Client: The target is ribonuclease VapC from an Actinomycetes bacterium: MTFVDTSALYALLDAGDENHERASAWFSGPARADGATLMTHNYVVVETAALVHRRIGAEGVQALLEDLIPVLDVAFVDEPLHRAAASAFLAGARRGLSLVDWASFELMRYRGILLAFAFDRDFERAGFSTVP

The starting nanobody is: EVQLVESGGGLVQAGGSLRLFCAASGFTSNYVMMAWLRQAPGKRREWVALILRQGYKFYADSVKDRFTISRDNAKNTVSLQMNSLKPEDTAIYFCARIDPGNKELWGQGTQVTVSS

Computed backbone of the complex, before any changes:
Amino acid sequence: MTFVDTSALYALLDAGDENHERASAWFSGPARADGATLMTHNYVVVETAALVHRRIGAEGVQALLEDLIPVLDVAFVDEPLHRAAASAFLAGARRGLSLVDWASFELMRYRGILLAFAFDRDFERAGFSTVP
Amino acid sequence: EVQLVESGGGLVQAGGSLRLFCAASGFTSNYVMMAWLRQAPGKRREWVALILRQGYKFYADSVKDRFTISRDNAKNTVSLQMNSLKPEDTAIYFCARIDPGNKELWGQGTQVTVSS
């Protein structure tokens, strides 16, 4: 099971992103391997939709919401997870991590997910492995 | 109800080109992606190219810059242009449709053989 971060979804949709080719290669190959499951949470979806809308426009948001997100398992952040993420965020506020990042880390820890599709070193610093 | 039929396979010499076609009977706007996969004898299935409904394209490293996936909405077809073919590209090539929920529908495949 692989967690999908905003940085990866954005890289897939923006051909000018420095990580576009690496994201594309992983998504079209290893990600489709037998039994692979891609998942994310609704805070990532909201964050990615806002970013894609601003930088790419409505066509990008349509591709995100209609074509990419439907092949992911989307977990909804519940109140206990939100409170855990908010508490961690406030305790580590100086690290420049977003509330979305802390929600991702808390979800991954809670579910025992070790692997992230991400281009953000903060996942590694939090004790996770990244792909590609 | 929905069927995918691949065509355009055959025998070609190394360095050559081949174009595969996938026709979808009952093709609808409900799919989220179309893809090409391949499987060589005794090997695991390999995904080689994907195209989103909105036209975004993704390629495996092994075929990047050599293969091009494209759609023709007027003809309801997806194609795979394969250039600079190598013997290791020898495989059965399958067209696939991915629906919401990551549900996959596959065609029967077309053989591509690349001789040295």

Where does it sit?

Consultant: On a largely helical face, where target Leu12, Leu13, Phe27, Leu68 and Val71 offer hydrophobic surface, flanked by Arg32, Glu66 and Asp67. Numbering is sequential along each chain. The structures are modelled, so every effect on binding is a prediction.

Client: Will alanine in place of Val32 and phenylalanine in place of Leu52 let the binder engage more strongly?

Consultant: No, less strongly, by prediction. The CDR2 ring adds target Leu13 and Ala63, but the smaller CDR1 side chain gives up Asp67 and Pro70. Two backbone hydrogen bonds to target Ser28 also disappear.

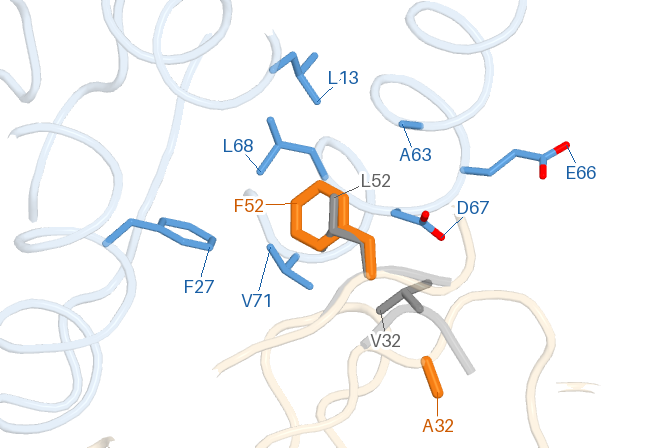
Positions 32 and 52 near target Leu13, Asp67 and Leu68, with old side chains gray, new ones orange and target residues blue. Throughout, dashed lines are the polar contacts of just the one model drawn; the text counts only contacts that most of the models share.

Client: Is the design with phenylalanine in place of Leu52 and leucine in place of Tyr56 a stronger binder?

Consultant: No, it's predicted to be weaker. Phe52 reaches target Phe27 and Val71, but binder Met33 loses both, so the ring may merely displace a neighbor. Leu56 trades target Ala63 for Leu68.

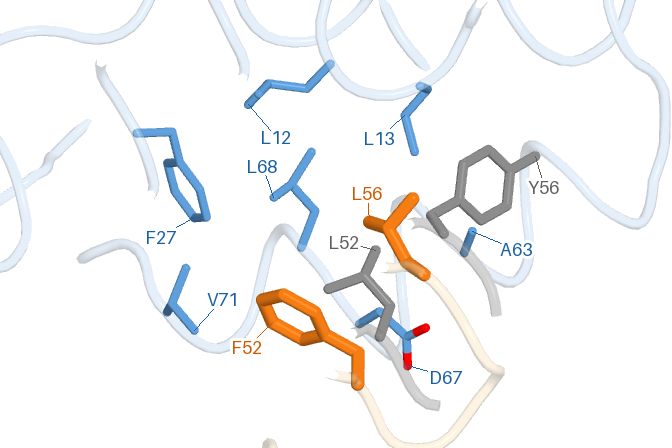
Phe52 and Leu56 near target Leu13, Phe27 and Val71.

Client: Is binding impaired by serine in place of Val32, threonine in place of Arg53, asparagine in place of Tyr56 and methionine in place of Tyr59?

Consultant: Yes, in the model. Salt bridges to target Glu66 and Asp67 go, as does position 59's hydrogen bond to Ser28. Small, polar Ser32 and Asn56 only graze surfaces their predecessors covered.

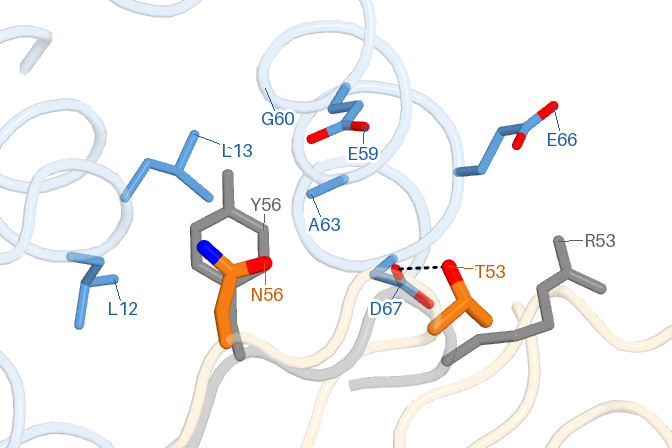
Thr53 and Asn56 near target Leu13, Ala63 and Asp67.

Client: Better, worse or tie: tyrosine in place of Arg53 and aspartate in place of Glu104?

Consultant: A predicted tie, with a shifted pose. Asp104, in CDR3, keeps the salt bridge to target Arg32. Tyr53 loses its salt bridges but retains the backbone hydrogen bond to target Asp67, suggesting that charge is dispensable here.

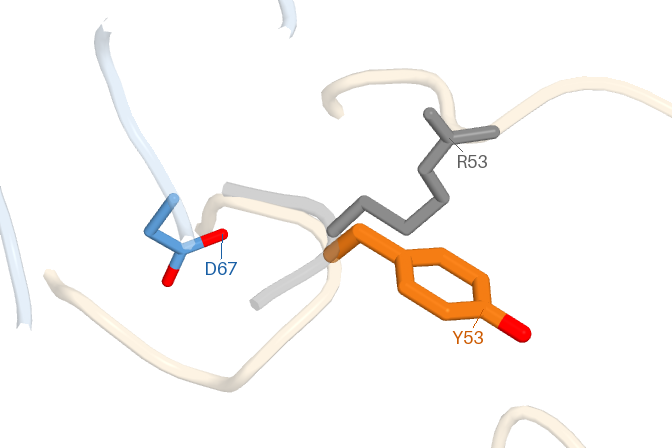
Tyrosine in place of Arg53 beside target Asp67, with the old binder overlaid on the new pose.

Client: Will phenylalanine in place of Ser29, arginine in place of Gln54, arginine in place of Lys103 and threonine in place of Glu104 strengthen engagement?

Consultant: No, it's expected to weaken. The arginines pair with target Glu66 and Asp34, but the pose moves, position 54 loses its backbone bond to Asp67, and Thr104 cannot form a salt bridge with Arg32. Phe29 finds no lasting partner.

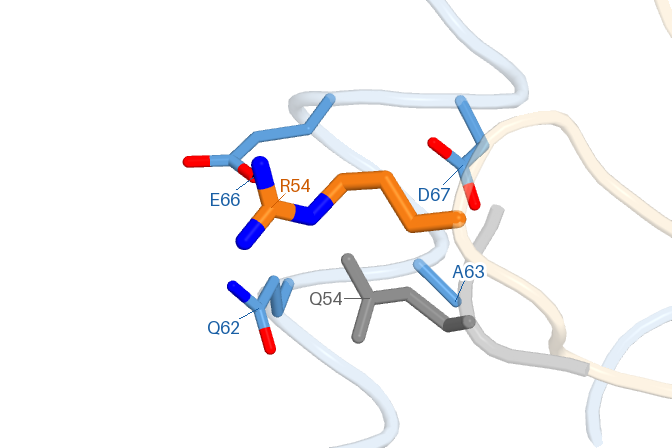
Arginine in place of Gln54 near target Glu66 and Asp67.

Client: Do serine in place of Gln54 and glycine in place of Asn102 make a stronger binder?

Consultant: No, a weaker one is predicted. Ser54 adds a hydrogen bond to target Asp67, but binder Arg53 loses its backbone bond there. Glycine, lacking a side chain, forfeits the hydrogen bond to target Arg32 and most of the contact with Val71.

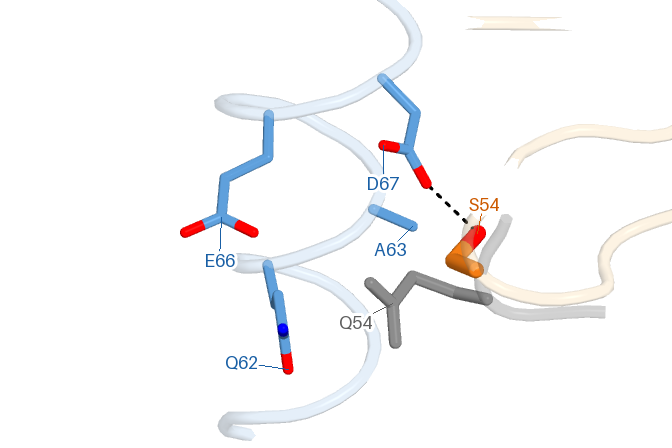
Serine in place of Gln54 near target Ala63 and Asp67.

Client: Is binding impaired by leucine in place of Tyr56 and methionine in place of Glu104?

Consultant: Not at all; it's predicted to be enhanced, making this the parent sequence. Met104 gives up the salt bridge to target Arg32, and the pose shifts. Leu56 still touches target Leu13, the backbone at 55 and 56 now bonds to Asp67, and binder Leu50 reaches Phe27. Better seating of CDR2 may outweigh the lost charge pair.

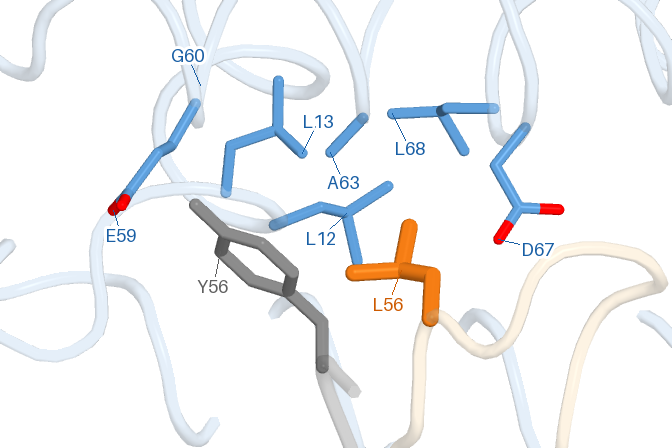
Leucine in place of Tyr56 near target Leu13 and Asp67.

Client: How would you tag tyrosine in place of Leu50 with leucine in place of Phe58?

Consultant: Far worse, by prediction, with no reliable pose to inspect. Both original residues lie against target Phe27, and Phe58 also covers Leu12 and Ser24. Crowding at one position and lost coverage at the other are plausible.

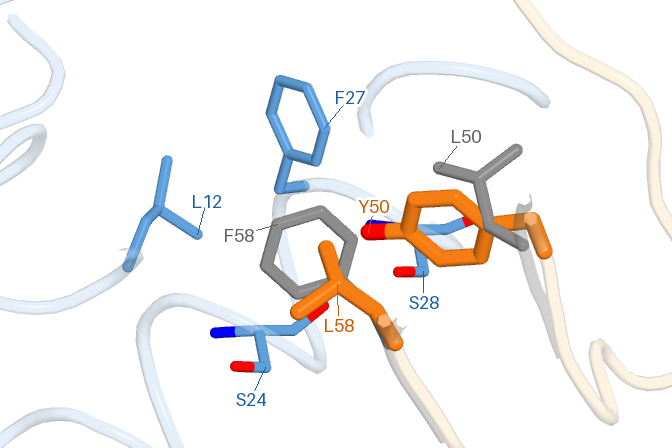
Tyr50 and Leu58 overlaid on the earlier pose, near target Leu12, Phe27 and Ser28.

Client: Will isoleucine in place of Arg53 and tyrosine in place of Leu56 tighten binding?

Consultant: No, the model has it loosening. Both keep their backbone bonds to target Asp67, and Tyr56 adds a hydrogen bond to Leu13's backbone. Binder Lys64 loses its salt bridge to target Glu21, but the contacts offer no clear explanation.

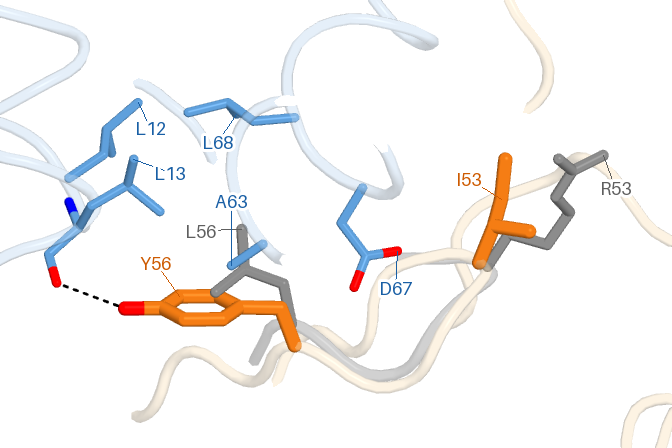
Ile53 and Tyr56 near target Leu13, Ala63 and Asp67.

Client: Is the design stronger with lysine in place of Tyr31 and glutamate in place of Leu52?

Consultant: No, it's predicted to be far weaker, and its pose is uncertain. Tyr31 rests on target Pro70, and Leu52 on Asp67, Leu68 and Val71. A carboxylate among hydrophobic groups and beside another acid is probably costly.

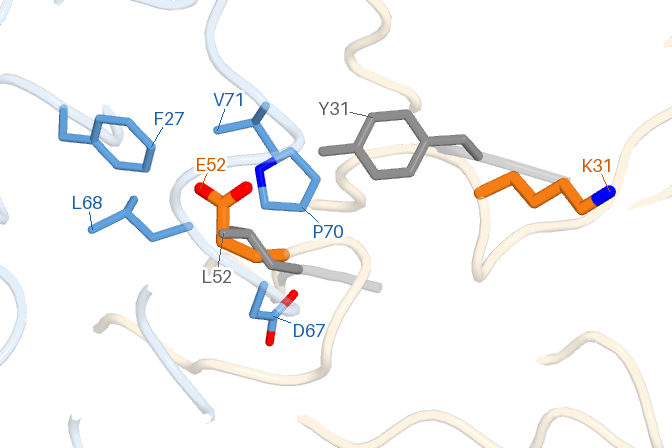
Lys31 and Glu52 overlaid on the earlier pose, near target Asp67, Leu68 and Pro70.

Client: Does binding suffer with leucine in place of Met33, valine in place of Leu50, valine in place of Leu52 and leucine in place of Phe58?

Consultant: Yes, it's expected to. The pose shifts, Leu33 trades target Arg32 and Val71 for Phe27, and the other three positions withdraw from Leu12, Phe27, Leu68 and Val71. Shorter side chains seem to underfill this patch.

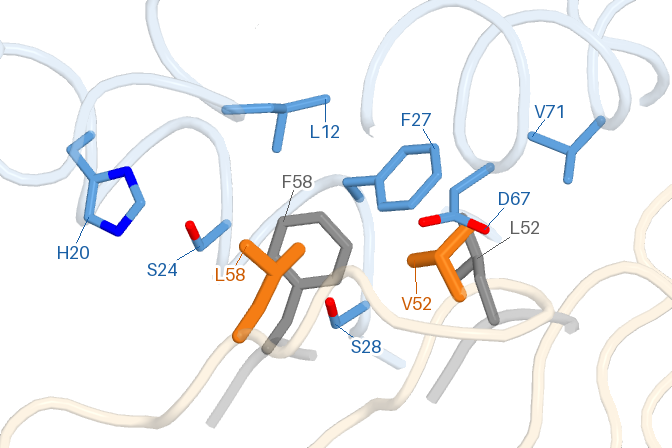
Val52 and Leu58 near target Ser24, Phe27 and Asp67.

Client: What's your tag for arginine in place of Tyr31, tyrosine in place of Arg53, arginine in place of Gly55 and histidine in place of Leu56?

Consultant: Worse, as computed, despite new salt bridges from Arg31 to target Asp73 and Arg55 to Glu66. His56 keeps leucine's contacts, while Tyr53 loses the backbone bond to target Asp67. Exposed charge pairs may not repay that loss.

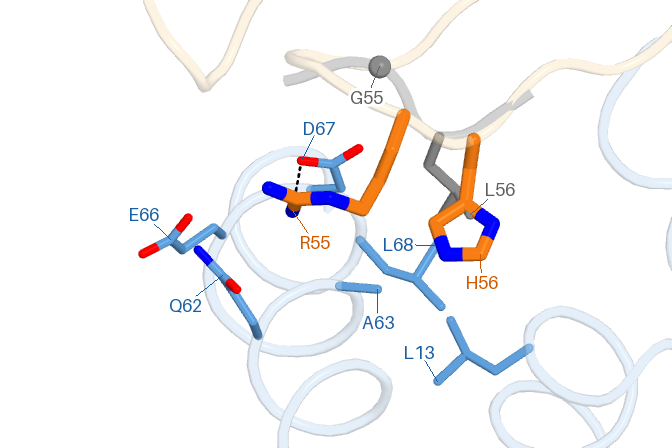
Arg55 and His56 near target Leu13, Glu66 and Asp67.

Client: Will asparagine in place of Arg53 and arginine in place of Tyr59 give stronger engagement?

Consultant: Yes, the prediction is stronger, and this becomes the parent sequence. Asn53 keeps the backbone bond to target Asp67, and neither residue at 59 makes lasting contact. Binder Gly101 and Asn102 gain hydrogen bonds to the backbone of target Gly35 and Ala33 while losing one to Arg32, so the benefit may be indirect.

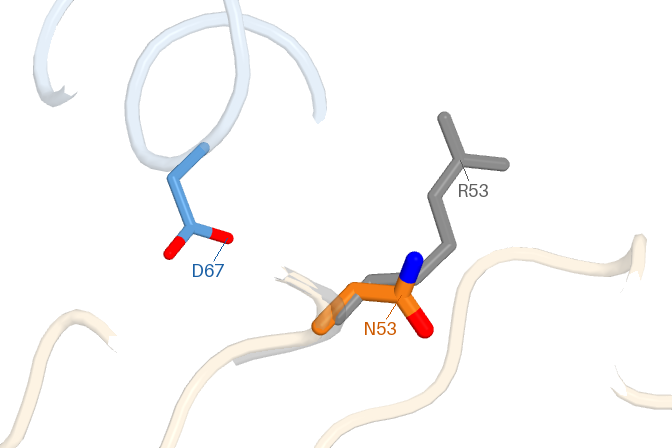
Asparagine in place of Arg53 beside target Asp67.

Client: Do methionine in place of Leu50 and tyrosine in place of Asn53 yield a stronger binder?

Consultant: No, weaker in the model. Tyr53 preserves the bond to target Asp67. Met50 extends to target Arg32, but CDR3's new hydrogen bonds vanish, perhaps because the longer side chain disturbs that loop.

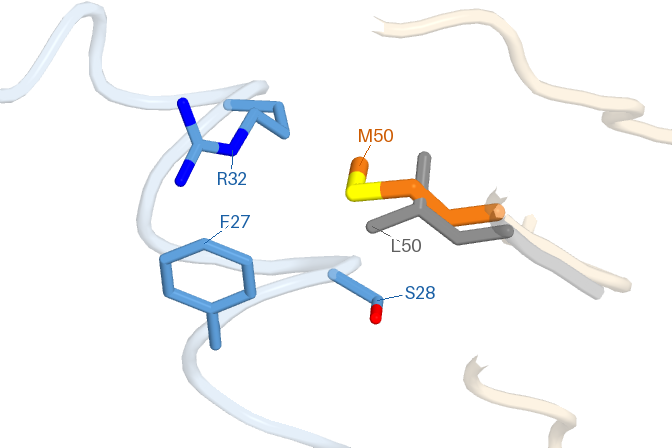
Methionine in place of Leu50 near target Phe27, Ser28 and Arg32.

Client: Is binding impaired by alanine in place of Val32, phenylalanine in place of Leu52, alanine in place of Lys57 and glutamate in place of Asp99?

Consultant: Not at all; it's predicted to improve, giving a new parent sequence. Only position 52 holds onto the target, adding Phe27 and Val71 to Asp67 and Leu68, and binder Met33 gains Phe27 too. Two CDR3 hydrogen bonds go. Ala32 with Phe52 fares worse in the starting design, but here Val32 has no contacts to lose, so context probably matters. The other two substitutions may also contribute.

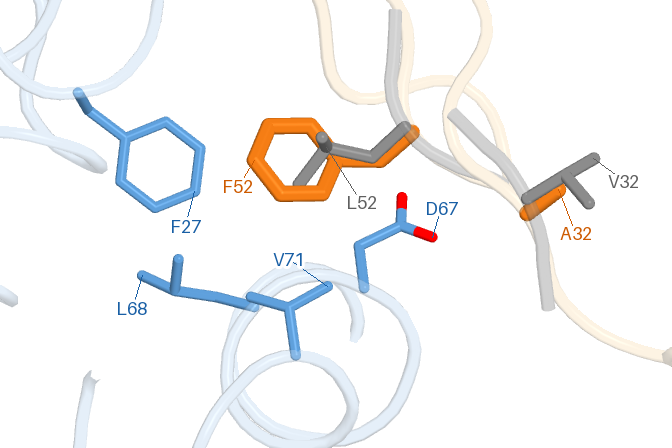
Ala32 and Phe52, with target Phe27, Asp67, Leu68 and Val71.

Client: How do you tag isoleucine in place of Leu50, tryptophan in place of Phe52, leucine in place of Gln54 and isoleucine in place of Leu56?

Consultant: Far worse, by prediction. Trp52 trades target Val71 for Leu13, Leu54 keeps its bond to Asp67, and both isoleucines make only glancing contact. The pose shifts, breaking the backbone bonds from 55 and 56 to target Asp67. Extra bulk and branching near the backbone may unseat CDR2.

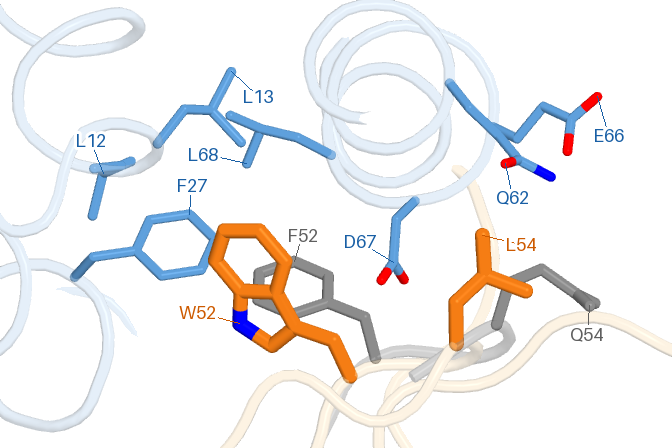
Trp52 and Leu54 near target Leu13, Phe27 and Asp67.

Client: Which design comes out best?

Consultant: The parent sequence carrying Ala32, Phe52, Asn53, Leu56, Ala57, Arg59, Glu99 and Met104, predicted to bind far better than the start: EVQLVESGGGLVQAGGSLRLFCAASGFTSNYAMMAWLRQAPGKRREWVALIFNQGLAFRADSVKDRFTISRDNAKNTVSLQMNSLKPEDTAIYFCARIEPGNKMLWGQGTQVTVSS

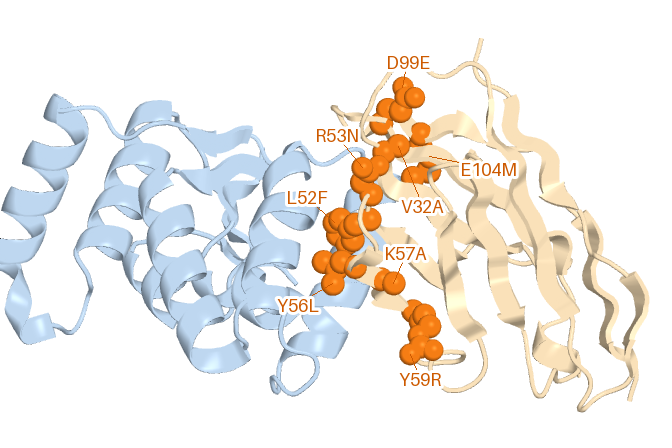
The final complex, target pale blue and binder pale orange, with side chains that differ from the start as orange spheres.

Client: What does this target want?

Consultant: The predictions favor hydrophobic coverage around target Phe27 by binder Met33, Leu50, Phe58 and, in this setting, Phe52. They favor a backbone at 53 to 56 that hydrogen-bonds to target Asp67, with asparagine at 53 and leucine at 56. At the edges, binder Tyr31 covers target Pro70, Asn102 bonds to Arg32, and Lys64 pairs with Glu21.

They disfavor shrinking the hydrophobic core, acid or tryptophan at 52, replacing Leu50, and gaining salt bridges at the expense of backbone bonds to target Asp67. Since substitutions come in groups, each single-position preference remains an inference.